The target is a bacterial lactoylglutathione lyase-like lyase, with the sequence MENPSTLLVVHNLIVSRYFYVDILGLNIVEEHEDSLKLKSGSHNVFMFQGTMEATNYEHGYNSNSSLVLTVSNLDEKINELKSKGVVFVHKSPNENRWGRYAAFKDPSGIVNELMEFSPNK

The starting design is a 63-residue minibinder: MRESKEEREERFKAALREDIEYQRRRVREYGDEDARETLKMLKNLARVLGIEKGDPVYDALIQ

Backbone model:
Amino acid sequence: MENPSTLLVVHNLIVSRYFYVDILGLNIVEEHEDSLKLKSGSHNVFMFQGTMEATNYEHGYNSNSSLVLTVSNLDEKINELKSKGVVFVHKSPNENRWGRYAAFKDPSGIVNELMEFSPNK
Amino acid sequence: MRESKEEREERFKAALREDIEYQRRRVREYGDEDARETLKMLKNLARVLGIEKGDPVYDALIQ
């Protein structure tokens, strides 16, 4: 088993491309009529367009976050993304033993997270 | 011939309108709270992109 990748099934590749590339800043590695390969640092993110029913995501039932995107300053990035139209799930960031994080939705209803890792020794 | 910038923009607007209409249907028919939140984000994208009255995307948002 080697390096894991993320696969997202989205409502519309055109809208999702704008969201992940132009808003979130992921890099396009390959672009095809029915699929995208993006990269976040060294991590591959594959996207396929699904049917509207097949991409109906439910939240609050399980841990549905698909990407955790590392940022150096969570509050600054939240403000930047809000100014670009991104909707965050909670009013303020959450915290766990690894750092602070904030969940947001993409155009397909997929929940992703921004995470600022705590400085560790 | 590959797609011009204007053709790409029109495809984007058509796609955005379809997503808005789908989410509005989910809210209308099922009271889907996740769809309502997604619709809010799609409305924000339209606003940030400067989509105005008379554009099919804007009209879909107010139906």

The site on the target combines a helical patch (I14, V15, Y18, F19) with several loops, among them H11–N12, N56–H59, G85–V87 and the turn around P107. The binder's first helix lies against target I14, V15, H11 and M52, while its second runs from target H59 and K105 past V87 to K84. All structures and outcomes here are computed, and none has been tested by experiment. Each variant is compared with the parent sequence, the best design up to that point, and edits always name binder residues.

The first variant combines R26F, E37R and N44L. Binder R26 grazes target N56, E37 rests against target K105, and N44 hydrogen-bonds to the backbone of target G85. Predicted affinity is much lower, and no reliable bound structure emerges. Leucine cannot make that hydrogen bond, and arginine may repel the lysine, but the effects cannot be separated.

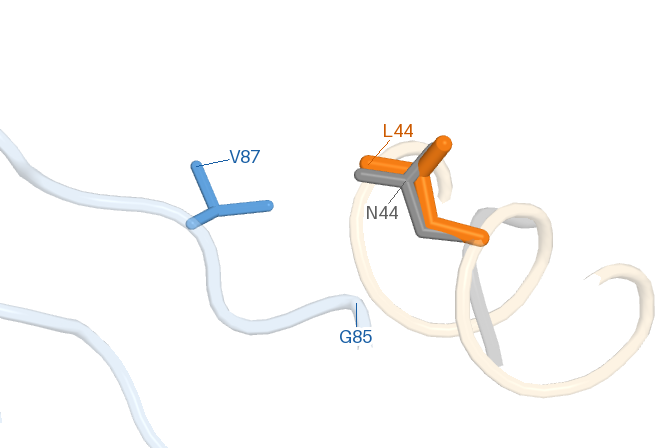
N44L beside target G85 and V87, with the old side chain in gray, the new one in orange and target residues in blue. Only one of the repeated predictions is pictured each time, with dashes for its possible hydrogen bonds; a bond that most other predictions lack is treated as absent in the text.

F12M, Y22F and N44Y come next. F12 covers target I14, V15 and Y18, Y22 lies on target H11 and hydrogen-bonds to the backbone of target M52, and N44 meets target G85. The set is predicted to be deleterious. Its placement is too uncertain to assign contacts, although losing an aromatic ring or a hydrogen-bonding hydroxyl could matter.

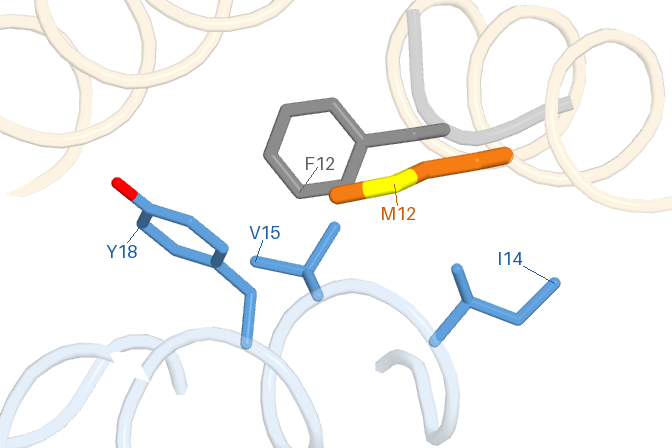
F12M with target I14, V15 and Y18.

D19V replaces an aspartate that only brushes target H11, N12, V15, M52 and P107. Predicted affinity is higher. The valine packs against target N12, and binder R8 no longer sits close to the like-charged target R17. Probably a small hydrophobic group suits this partly nonpolar spot better than a carboxylate, which is costly to strip of water. D19V is carried forward.

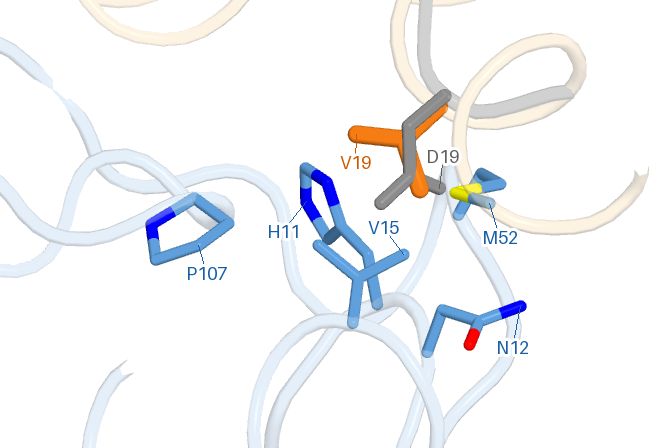
D19V among target H11, N12, V15, M52 and P107.

M41A shortens a side chain that reaches target F19, V87, D106 and P107. The edit is predicted to be neutral. Alanine retains only target V87, but binder N44 now touches that valine too, and binder V48 reaches target G85. These gains may offset the lost packing. The parent sequence stays as it is.

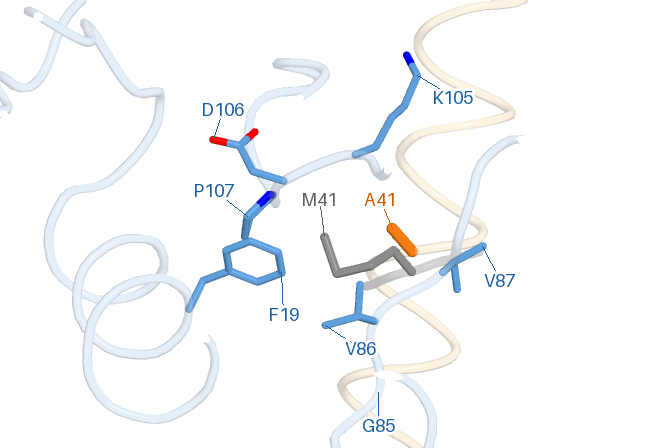
M41A near target F19, V87, D106 and P107.

M41A is then joined by N44Q and I51K. In the parent sequence M41 has its broad set of contacts, N44 lies on target G85, and I51 has no steady partner. This variant is far superior by the score. Q44 spans target G85 and V87, binder L45 gains target F19 and G85, and binder V48 also gains G85, while K51 stays without a regular contact. The second helix seems to seat better against the loop. Since M41A alone is neutral, the gain appears to need at least one of the other edits, though which is unresolved. All three enter the parent sequence.

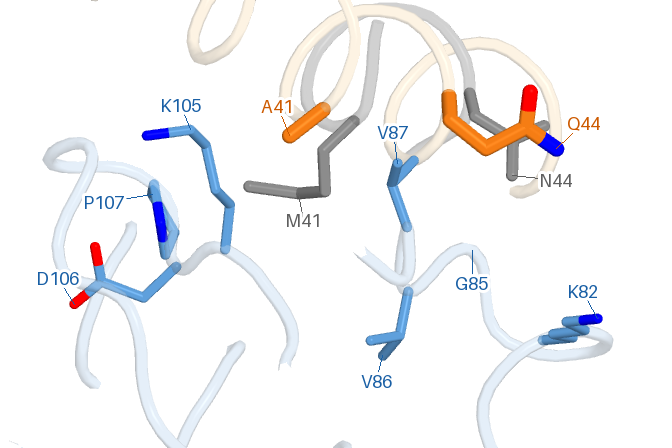
M41A and N44Q with target G85, V87, K105 and P107.

V48R alters a valine resting on target K84 and G85. Predicted affinity falls. Arginine keeps both contacts and adds a hydrogen bond to the backbone of target S83, but this may not repay the cost of confining a long, positive side chain beside a lysine. The valine stays.

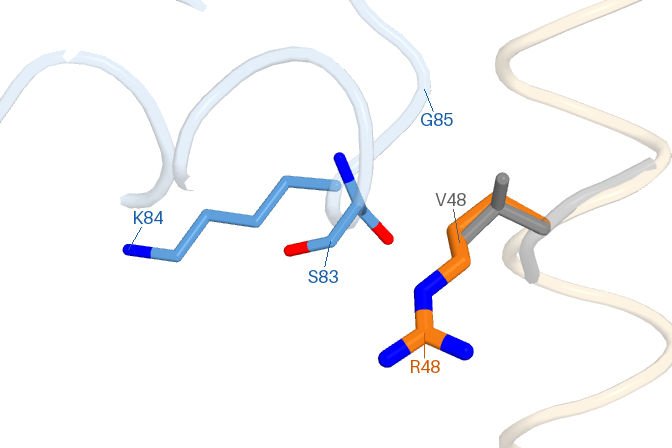
V48R beside target S83, K84 and G85.

Another variant carries E18V, L45A and L49Y. E18 skims target N12 and M52, L45 packs against target F19 and G85, and L49 meets target Y18. The combination is predicted to be strongly deleterious. Y49 extends to target I23 and V18 remains marginal, while A45 loses target F19 and hardly reaches G85. The missing leucine packing is a plausible cause, though it is not tested alone.

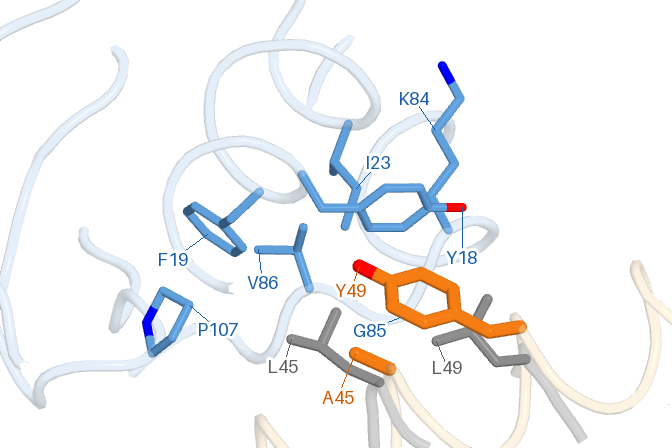
L45A and L49Y with target Y18, F19, I23 and G85.

L16F enlarges a residue lying on target V15. Predicted affinity is essentially unchanged. The ring finds the same partner, suggesting that extra bulk has little more to cover, and the edit is not kept.

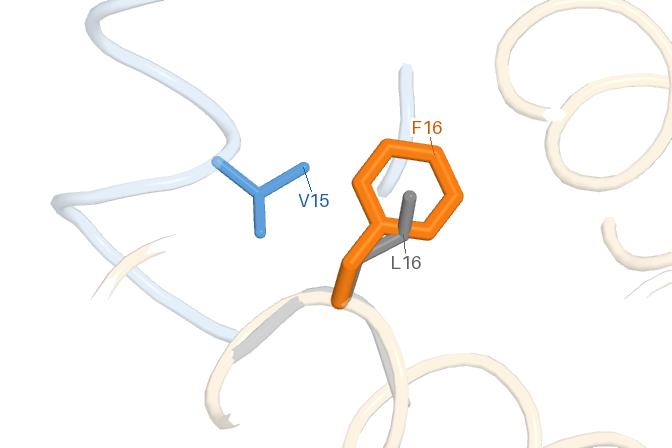
L16F against target V15.

E18G removes the glutamate that lightly touches target N12 and M52. By the score, this variant is level with the parent sequence. Glycine just grazes target M52, so the side chain probably contributes little to the interface. E18 is retained.

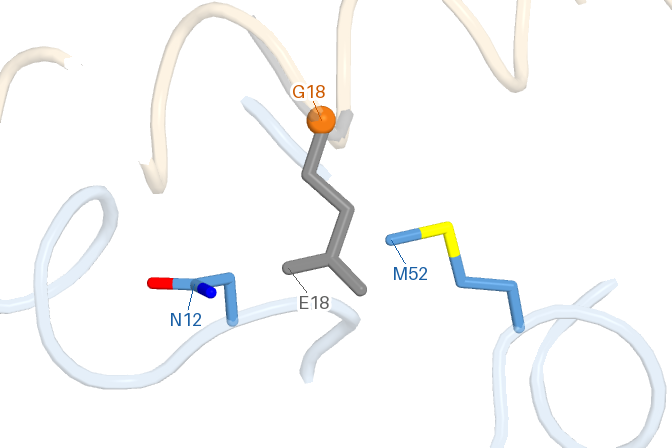
E18G near target N12 and M52.

F12G deletes the ring that sits on target I14 and Y18. Predicted affinity drops sharply. Glycine scarcely reaches target I14, and a new contact between binder Y22 and target E53 does not compensate. The phenylalanine likely anchors the first helix by burying hydrophobic surface, and glycine may also weaken the helix itself.

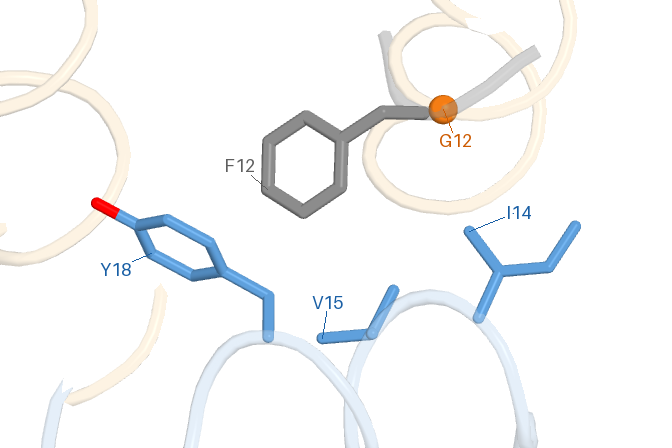
F12G with target I14, V15 and Y18.

D32T changes a loop residue with no steady target contact. The prediction is neutral, and the edit is set aside. Threonine brushes target E58 and binder D34 forms a salt bridge with target K105, while binder Q23 loses its hydrogen bond to target H11. These peripheral changes may roughly cancel.

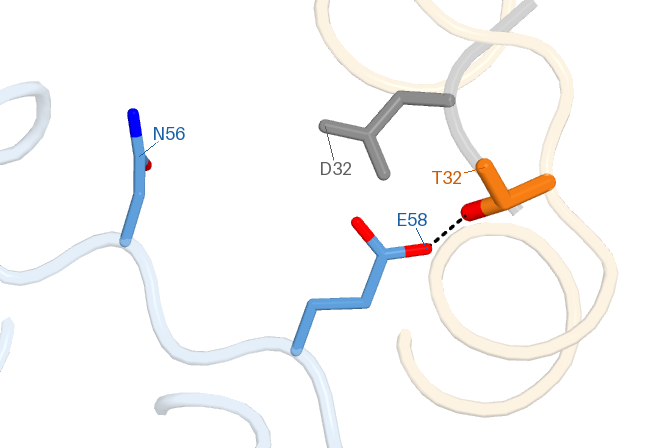
D32T near target N56 and E58.

L42W exchanges the leucine that lies against target P107. The variant is far inferior by the score. Tryptophan touches target V15 as well as P107, but binder L45 shifts from target F19 and G85 to Y18. The large ring probably wedges the second helix out of position.

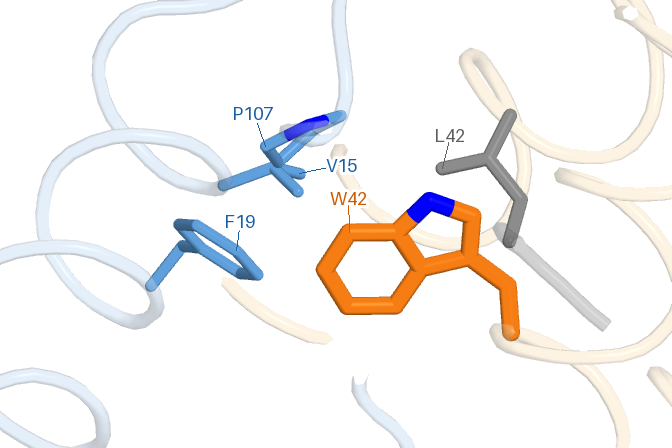
L42W among target V15, F19 and P107.

R26N replaces an arginine in slight contact with target N56. Predicted affinity hardly moves. Asparagine makes the same glancing contact, so neither length nor charge seems important here, and the parent sequence stands.

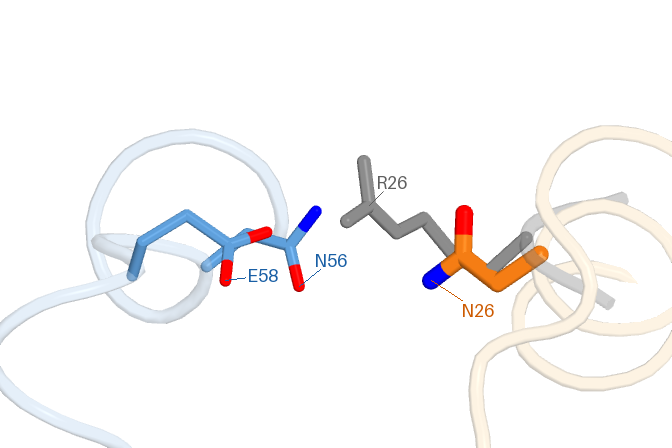
R26N near target N56 and E58.

R11W, F12L and L42F are made together. R11 lies on target I14, F12 on target I14 and Y18, and L42 on target P107. Predicted affinity is much lower. Each replacement keeps those partners, and L12 adds target V15, but binder Q23, E37 and T38 lose their contacts with target H11, K105 and G109, respectively. A smaller residue at 12 and a ring at 42 both echo earlier losses, yet no one edit can be blamed.

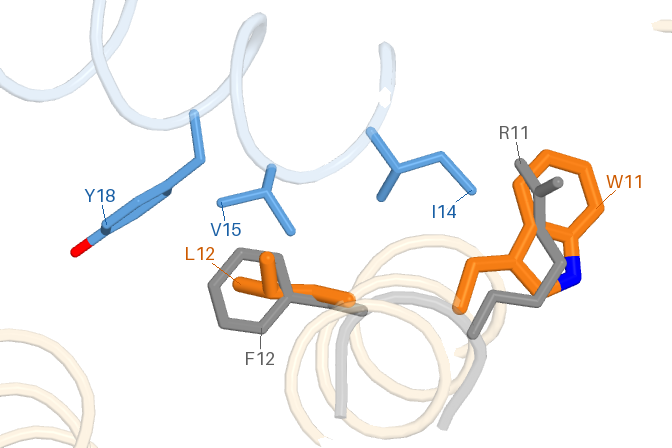
F12L and R11W with target I14, V15 and Y18.

V19A, E37R and A41L form the next variant. V19 packs against target N12 and M52, E37 against target K105, and A41 against target V87. Together the edits are predicted to be deleterious. A19 has no steady contact and R37 remains on target K105. L41 reaches widely, to target F19, V86, V87 and K105–P107, while binder Q44 loses target V87. The loss of the valine, like-charge repulsion or crowding could each outweigh the added packing.

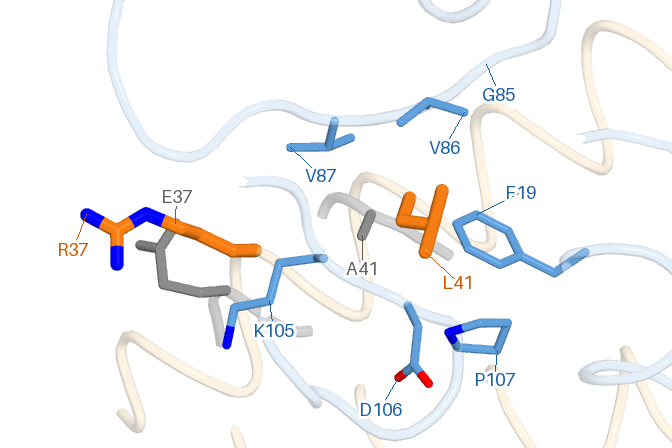
A41L and E37R with target F19, V86, V87, K105, D106 and P107.

E37A trims the glutamate resting on target K105. The edit is predicted to be neutral and is not adopted. Alanine still touches the lysine, which suggests that a negative charge is dispensable here.

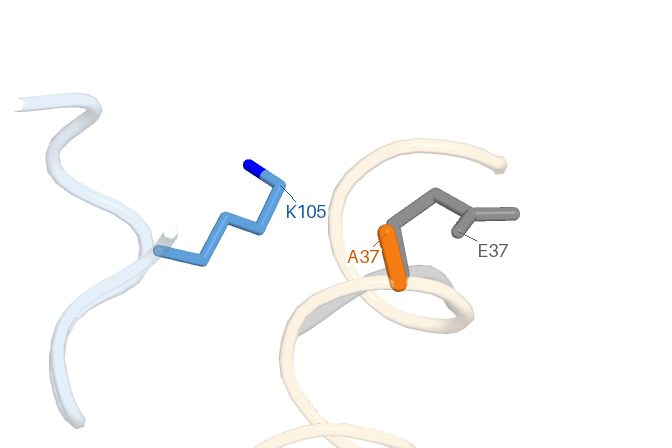
E37A beside target K105.

The best design overall carries D19V, M41A, N44Q and I51K. It is far superior to the starting design by the score, and its interface is predicted with confidence: MRESKEEREERFKAALREVIEYQRRRVREYGDEDARETLKALKQLARVLGKEKGDPVYDALIQ

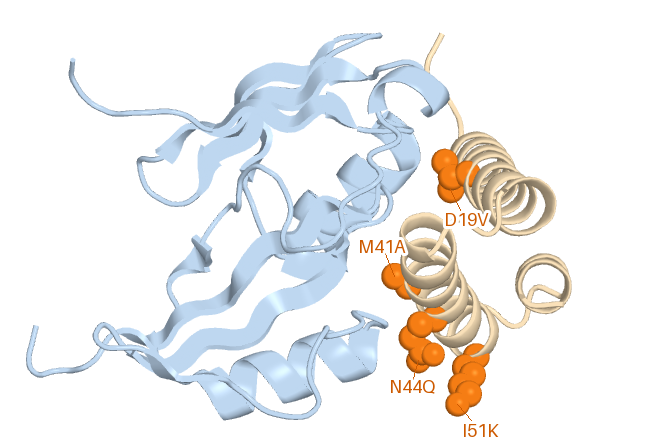
The final complex, with the target in pale blue, the binder in pale orange and the side chains that differ from the start as orange spheres.

For this target, the predictions favor well-fitted hydrophobic side chains on both binder helices. On the first, they favor phenylalanine at 12 over target I14 and Y18, and valine rather than aspartate at 19 against target N12 and M52. On the second, they favor leucine at 42 on target P107 and valine at 48 on target K84 and G85, and probably leucine at 45 on target F19. Alanine at 41 and glutamine at 44 suit the target's G85–V87 loop, although their benefit is seen only together and with K51. Binder positions 16, 18, 26, 32 and 37 each tolerate a single edit without predicted gain. The changes to avoid are stripping the ring from 12, adding a bulky aromatic at 42 and placing arginine at 48. Arginine at 37, facing target K105, is also suspect, but appears only alongside other edits.